# Mutating a minibinder against a Peribacillus NAD(P)H-binding protein

The target is an NAD(P)H-binding protein from Peribacillus.

Target sequence: MDKNGAIKLVDAAKKNGIERFVMLSSFGSDNPEQAQEGMRHYLEAKHDADEYLKASELTYTIVRPVTLTNEQAIGKIFADEKVDHTNKSIPRTDVAAVLAQSVIEEKTFNKTFKIFSGTLRIKEALNNI

Starting binder sequence: QSLPKKTIEELKKLKDPDVIIIGPNGEVVLFYDEDKFDPKKIFKAIKRFLKKGGVNIAVRKKQ

Co-folded model of the target and the binder:
Amino acid sequence: MDKNGAIKLVDAAKKNGIERFVMLSSFGSDNPEQAQEGMRHYLEAKHDADEYLKASELTYTIVRPVTLTNEQAIGKIFADEKVDHTNKSIPRTDVAAVLAQSVIEEKTFNKTFKIFSGTLRIKEALNNI
Amino acid sequence: QSLPKKTIEELKKLKDPDVIIIGPNGEVVLFYDEDKFDPKKIFKAIKRFLKKGGVNIAVRKKQ
């Protein structure tokens, strides 16, 4: 999804009385200039969509996962707003759990954070952001 | 424009669903109050769309 698609989605949500928006972004979307050349355009689009959502009136959550895998869910993550570098990955099923929990988790409201496999249960990690 | 118009049109036609799960190709799954917000069903929809390349979640009113 490029930045125009995500921005149009945010605009459509606002027009239709949506108040809460949870968006899946990417770990490197805060610093797309540091990406490998093949990833820079993708991460720039993610960055612009992130900033558009943050500037909206929606109660947002932006989740920035590291590389997703198809491995079995661990049920435990690390979550923080500021992580500069990591070699870790995260199973897609754990990302899905983070996104689902974020819908109702008030500690994630108006937060942008990075996630990867870690040592805390998902709800506990999200409450410590 | 990379997002299909179908997704945008679906959002415009919505009749107050509680939760909207939006896939990368404009697919949507709608959850209404009569579905009794079920975390398992929401989780399954999110998982499916993640495997297809991405997901966004819109919620009309929290609580």

Every structure and outcome here reflects a computed view of the interface rather than a laboratory measurement.

1. The first mutant, N56->L/R60->P, alters the binder's third strand, where N56 rests on target L9, F21 and M23, and R60 touches target I18 and hydrogen-bonds to the target's N16 backbone. The pair is expected to weaken the complex greatly. No reliable binding pose emerges. Proline lacks a backbone NH and may disrupt the strand, though the leucine could also contribute.

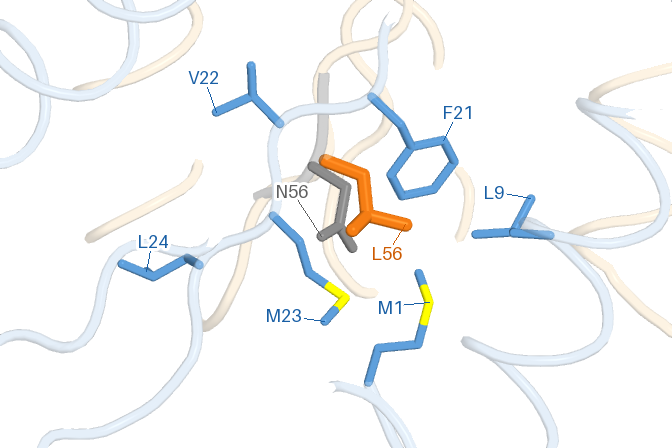
N56->L beside target M1, L9 and F21 to L24, with the old side chain gray, the new one orange and target residues blue. Here and below, any dashes link polar atoms that lie close in one sampled model; a bond that most other predictions lack is treated as absent in the text.

2. I57->Y/R60->Y changes the same strand, where I57 contacts target V22, L99 and V103, and R60 meets target I18. Once both tyrosines are in the sequence, predicted affinity is far lower. The binder cannot be placed with confidence, perhaps because tyrosine is too bulky for the space isoleucine fills.

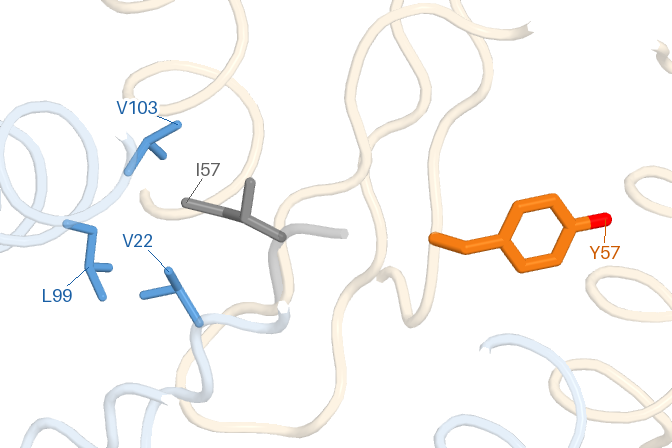
I57->Y laid onto the earlier pose, with target V22, L99 and V103.

3. In A45->I/N56->H, the second-helix alanine has no steady target contact, while N56 lies against target L9, F21 and M23. For the modelled complex, this is an affinity-enhancing change, and it becomes the best design so far. H56 keeps those partners and I45 gains none. Binder P39 now reaches target A100 and I104, while some N-terminal contacts disappear. A ring may cover the hydrophobic patch better than asparagine, but neither mutation is tested alone.

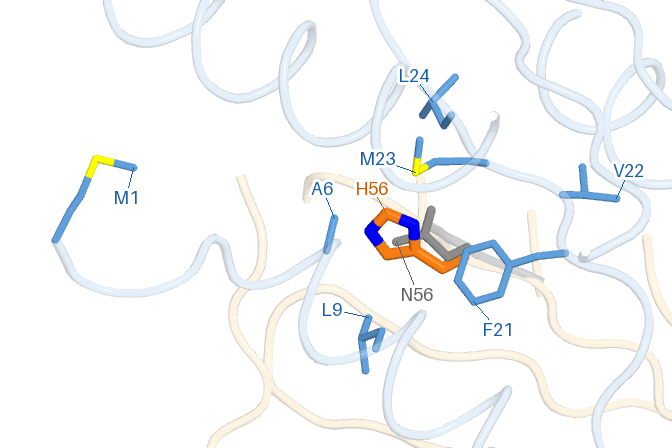
N56->H with target M1, A6, L9 and F21 to L24.

4. L50->F/A58->S replaces a second-helix leucine nestled among target L24, V95, A96 and L99, and a third-strand alanine touching target I18 and F21. The predicted effect on binding is strongly unfavorable. No convincing complex forms. Phenylalanine may crowd its site, or serine's hydroxyl may be poorly suited to nonpolar neighbors.

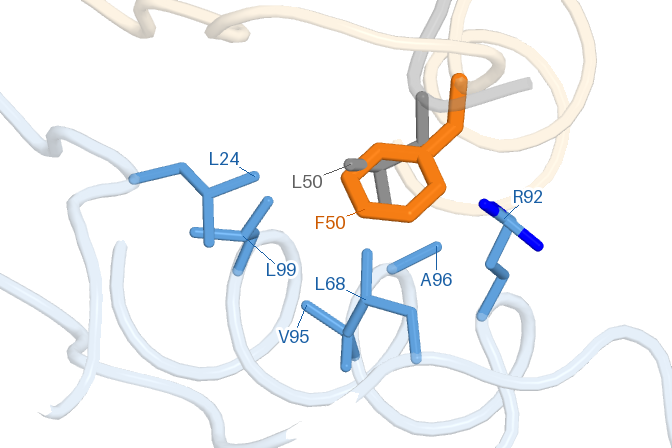
L50->F with target L24, L68, R92, V95, A96 and L99.

5. K6->E/Q63->M changes a first-helix lysine with no steady target contact and the terminal glutamine, which grazes target V103, I104, E106 and F109. In this mutant, predicted recognition of the target is better, and both mutations carry forward. E6 finds no steady partner and M63 only brushes target E106 and F109, while binder L14 and K61 pick up target N16 and E19, respectively. These contacts do not clearly explain the gain.

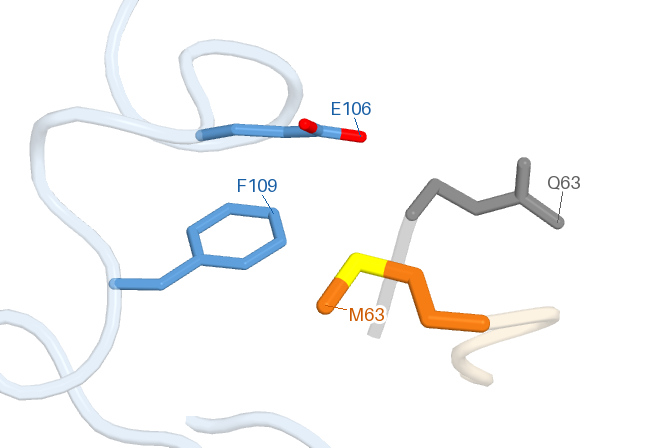
Q63->M with target E106 and F109, the old binder laid onto the new pose.

6. In S2->T/H56->V, binder S2 skims target G5, and H56 covers target L9, F21 and M23. The mutations are expected to weaken the complex severely. The pose shifts, leaving T2 without a steady contact and V56 against target M1, F21 and M23. Valine may be too short to span the patch as far as target L9.

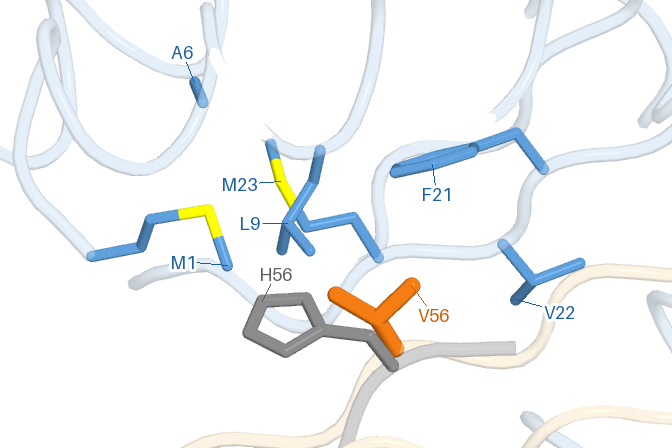
H56->V with target M1, A6, L9, F21, V22 and M23.

7. E10->F/M63->Q replaces a first-helix glutamate that forms a salt bridge with target K15 and a hydrogen bond with target N16, and reverts the methionine near target E106 and F109. With these in place, computed affinity is much lower. There is no dependable pose. Phenylalanine cannot make either polar interaction, and the reversion may add to the cost.

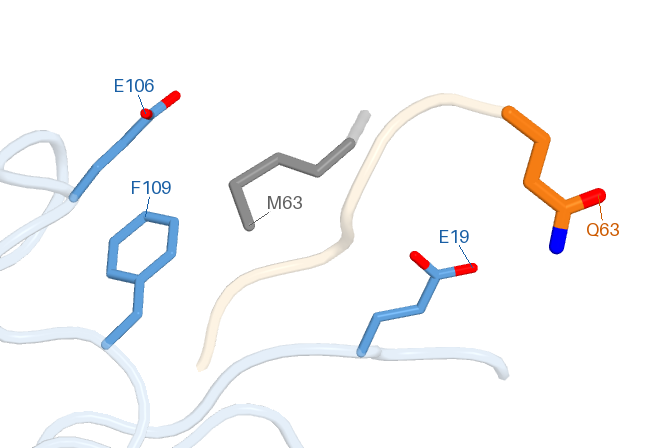
M63->Q laid onto the earlier pose, with target E19, E106 and F109.

8. L3->V/L50->M exchanges two binder leucines: L3 grazes target L9, and L50 sits among target L24, R92, V95, A96 and L99. For the modelled complex, the change is roughly affinity-neutral, and it is not kept. V3 touches target G5 and L9. M50 retains the leucine's partners and adds a backbone hydrogen bond with target R92, suggesting that a flexible hydrophobic chain fits here.

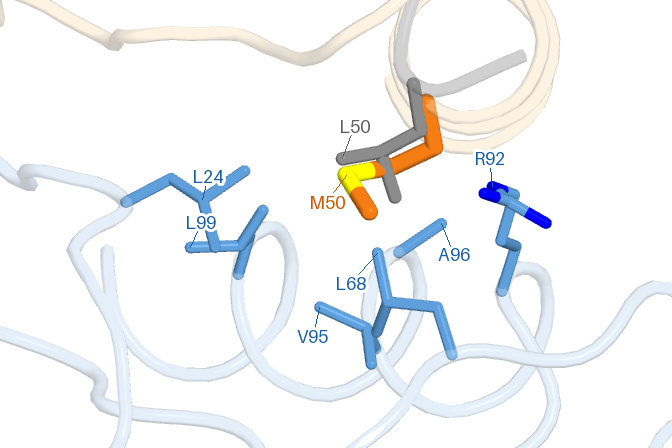
L50->M with target L24, L68, R92, V95, A96 and L99.

9. L3->E/K51->R involves two light contacts, L3 with target L9 and second-helix K51 with target N70 and R92. The predicted effect on binding is unfavorable. R51 hydrogen-bonds to target N70, but E3 has no steady partner, and binder P4, L14 and I20 lose contacts. A charge at position 3 may unsettle the binder's N-terminal region.

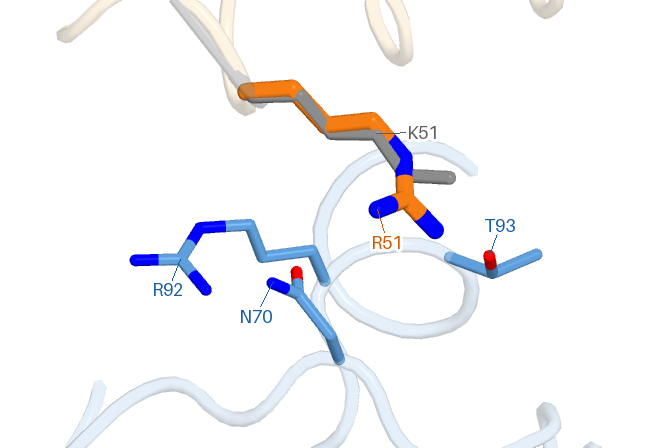
K51->R with target N70, R92 and T93.

10. F43->S/L50->W alters the second helix, where F43 lies on target T93, A96 and A97, and L50 on target L24, R92, V95, A96 and L99. Predicted recognition is far poorer in this mutant. S43 hardly reaches the target, W50 gains target L68 but loses A96 and L99, and binder I46 loses target L99 and A100. Removing one ring and adding a larger one probably unseats the helix, despite a new backbone hydrogen bond between binder V55 and target L24.

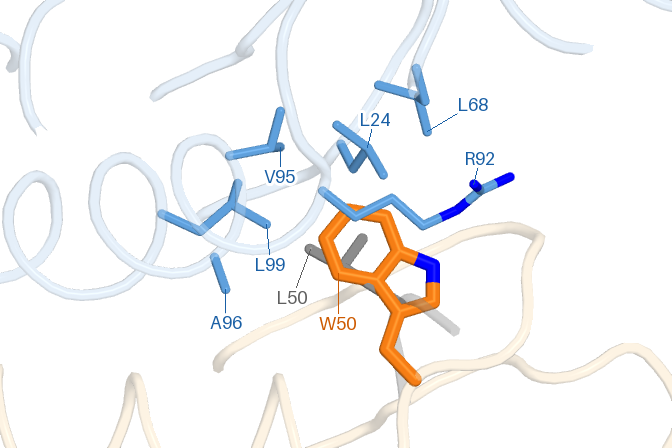
L50->W with target L24, L68, R92, V95, A96 and L99.

11. K51->I/K61->S replaces K51, just within reach of target N70 and R92, and loop residue K61, which leans on target E19. The pair is expected to leave the complex about as strong, and is not kept. I51 brushes target R92 and S61 brushes target E19, so neither lysine appears essential.

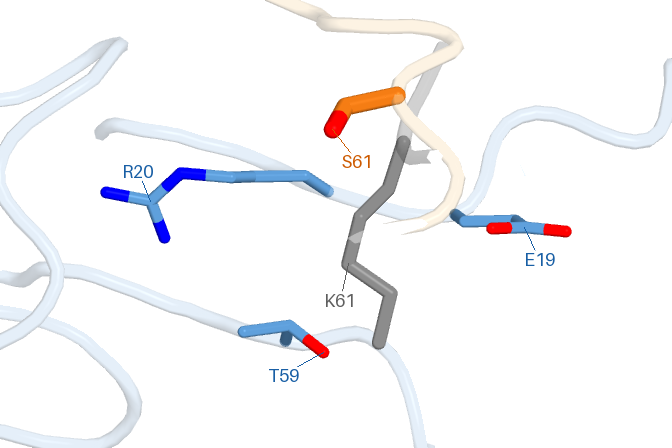
K61->S with target E19, R20 and T59.

12. I57->E/K61->S again changes the lysine beside target E19, now with the isoleucine facing target V22, L99 and V103. Once these are introduced, predicted affinity is far lower. No trustworthy pose is found. Since K61->S is tolerated in the previous mutant, the likely cause is glutamate's charge among hydrophobic side chains.

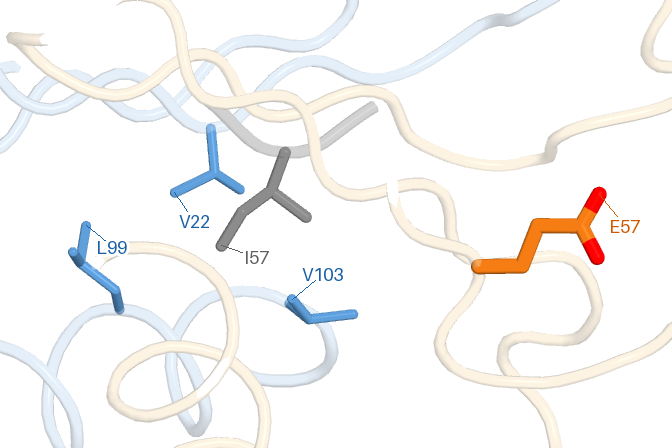
I57->E laid onto the earlier pose, with target V22, L99 and V103.

13. In T7->W/I57->F, first-helix T7 touches target L9 and A12, and I57 contacts target V22, L99 and V103. For the modelled complex, this is a sharply affinity-reducing change. The binder's placement becomes uncertain. Phenylalanine is hydrophobic, so size or shape may also matter at position 57, although the tryptophan could be responsible.

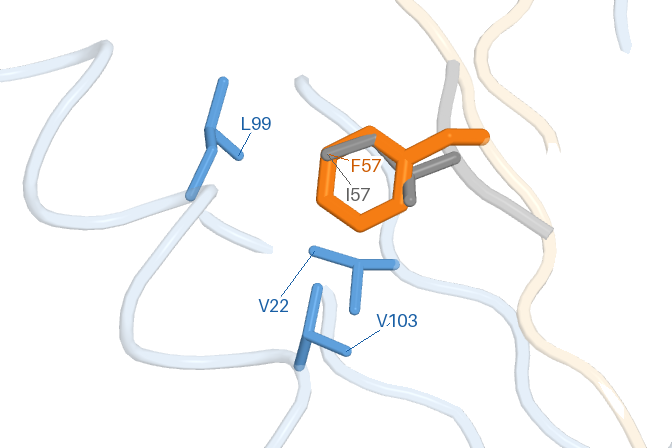
I57->F with target V22, L99 and V103.

14. D16->N/P17->K changes two binder loop residues, neither in steady contact with the target. The predicted effect on binding is strongly favorable, making this the best design so far. Binder N16 has no steady partner, but K17 forms a salt bridge with target E19. The pose shifts: binder Q1, L3 and E6 meet target A73, A97 and K123, respectively, while binder P4, L14 and I20 give up earlier contacts. A more positive, proline-free loop may favor this arrangement, though the credit cannot be divided.

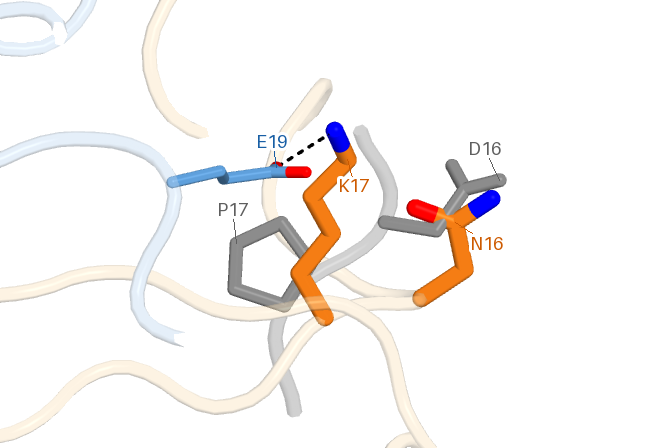
D16->N/P17->K with target E19, the old binder laid onto the new pose.

15. P24->M/H56->Y replaces a loop proline skimming target M1 and the histidine that now touches target L9, F21, M23 and L24, hydrogen-bonding to the L24 backbone. Predicted recognition is about the same, and the mutant is not kept. M24 lies against target M1 and forms a backbone hydrogen bond with it. Y56 trades target L24 for M1 and A6, so the site seems to accept another ring, with gains offsetting losses.

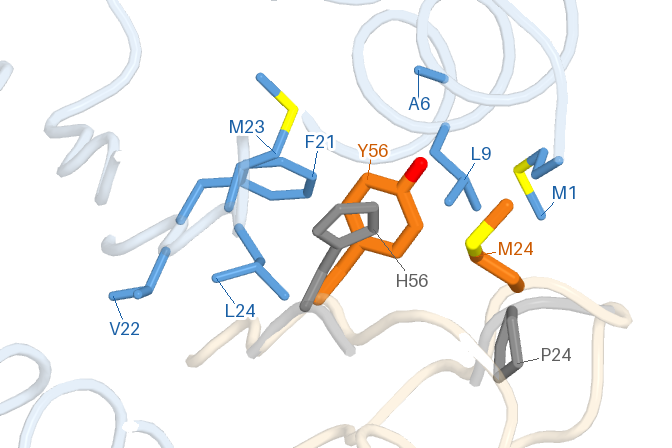
P24->M/H56->Y with target M1, A6, L9 and F21 to L24.

16. In V59->K/K61->R, binder V59 pairs its backbone with target E19 and R20 and rests against R20, while K61 grazes target E19. The mutations are expected to weaken the complex greatly. No reliable pose results. Lysine favors strands less than valine does, and target R20 may repel it, though the arginine's part is unresolved.

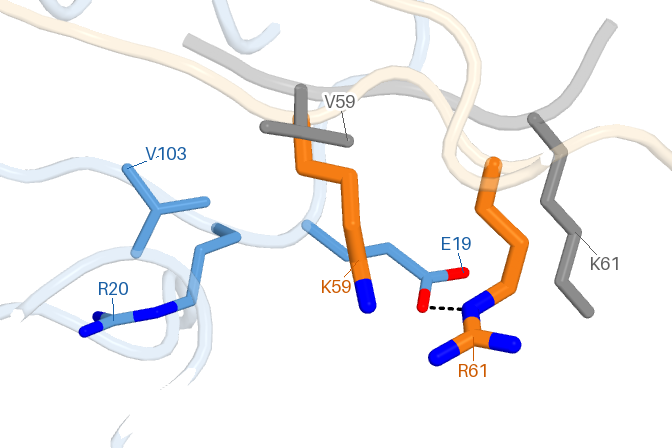
V59->K/K61->R with target E19, R20 and V103.

17. F43->M/R60->A replaces the ring on target T93, A96 and A97 and the arginine on target I18. With both in the sequence, computed affinity is much lower. M43 keeps target A96 and A97 but loses T93, and A60 still touches target I18. Binder E10, I46 and L50 also lose contacts. Methionine may support the helix less well than a flat ring, and shortening R60 may contribute.

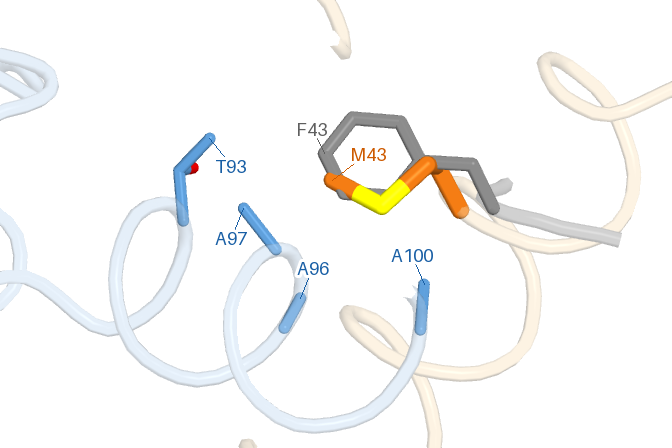
F43->M with target T93, A96, A97 and A100.

The best design overall is mutant 14, which carries K6->E/D16->N/P17->K/A45->I/N56->H/Q63->M. It has a confidently modelled interface and is predicted to bind far better than the start.

Final sequence: QSLPKETIEELKKLKNKDVIIIGPNGEVVLFYDEDKFDPKKIFKIIKRFLKKGGVHIAVRKKM

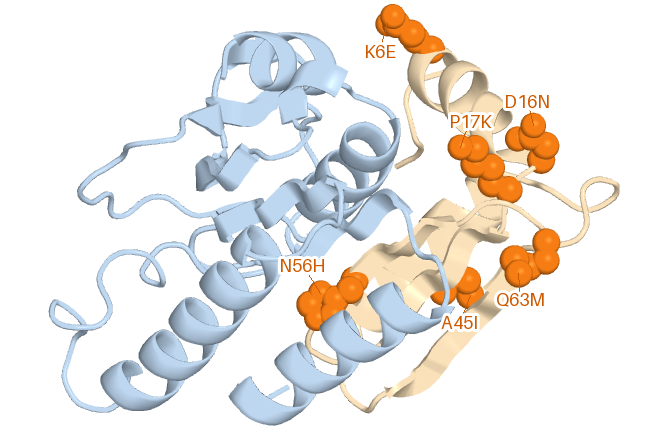
The final complex, with the target pale blue, the binder pale orange and side chains that differ from the start as orange spheres.

The predictions favor a binder whose third strand pairs with the target's backbone at E19, R20 and V22. Along that strand, they prefer histidine or tyrosine at 56, isoleucine at 57 facing target L99 and V103, and retention of A58, V59 and R60. On the second helix, they favor aromatic F43, hydrophobic I46, and leucine or methionine at 50, all against the target helix spanning R92 to A100. The best design also places K17 beside target E19, while its first helix offers T7 and E10 to target Q101, and L11 and L14 to target I104. Binder positions 51 and 61 appear more forgiving.

The predictions argue against aromatic or acidic residues at 57, aromatic bulk at 50, losing the ring at 43, and proline or added positive charge in the pairing strand. Because every mutant carries two mutations, each of these single-position preferences remains an inference.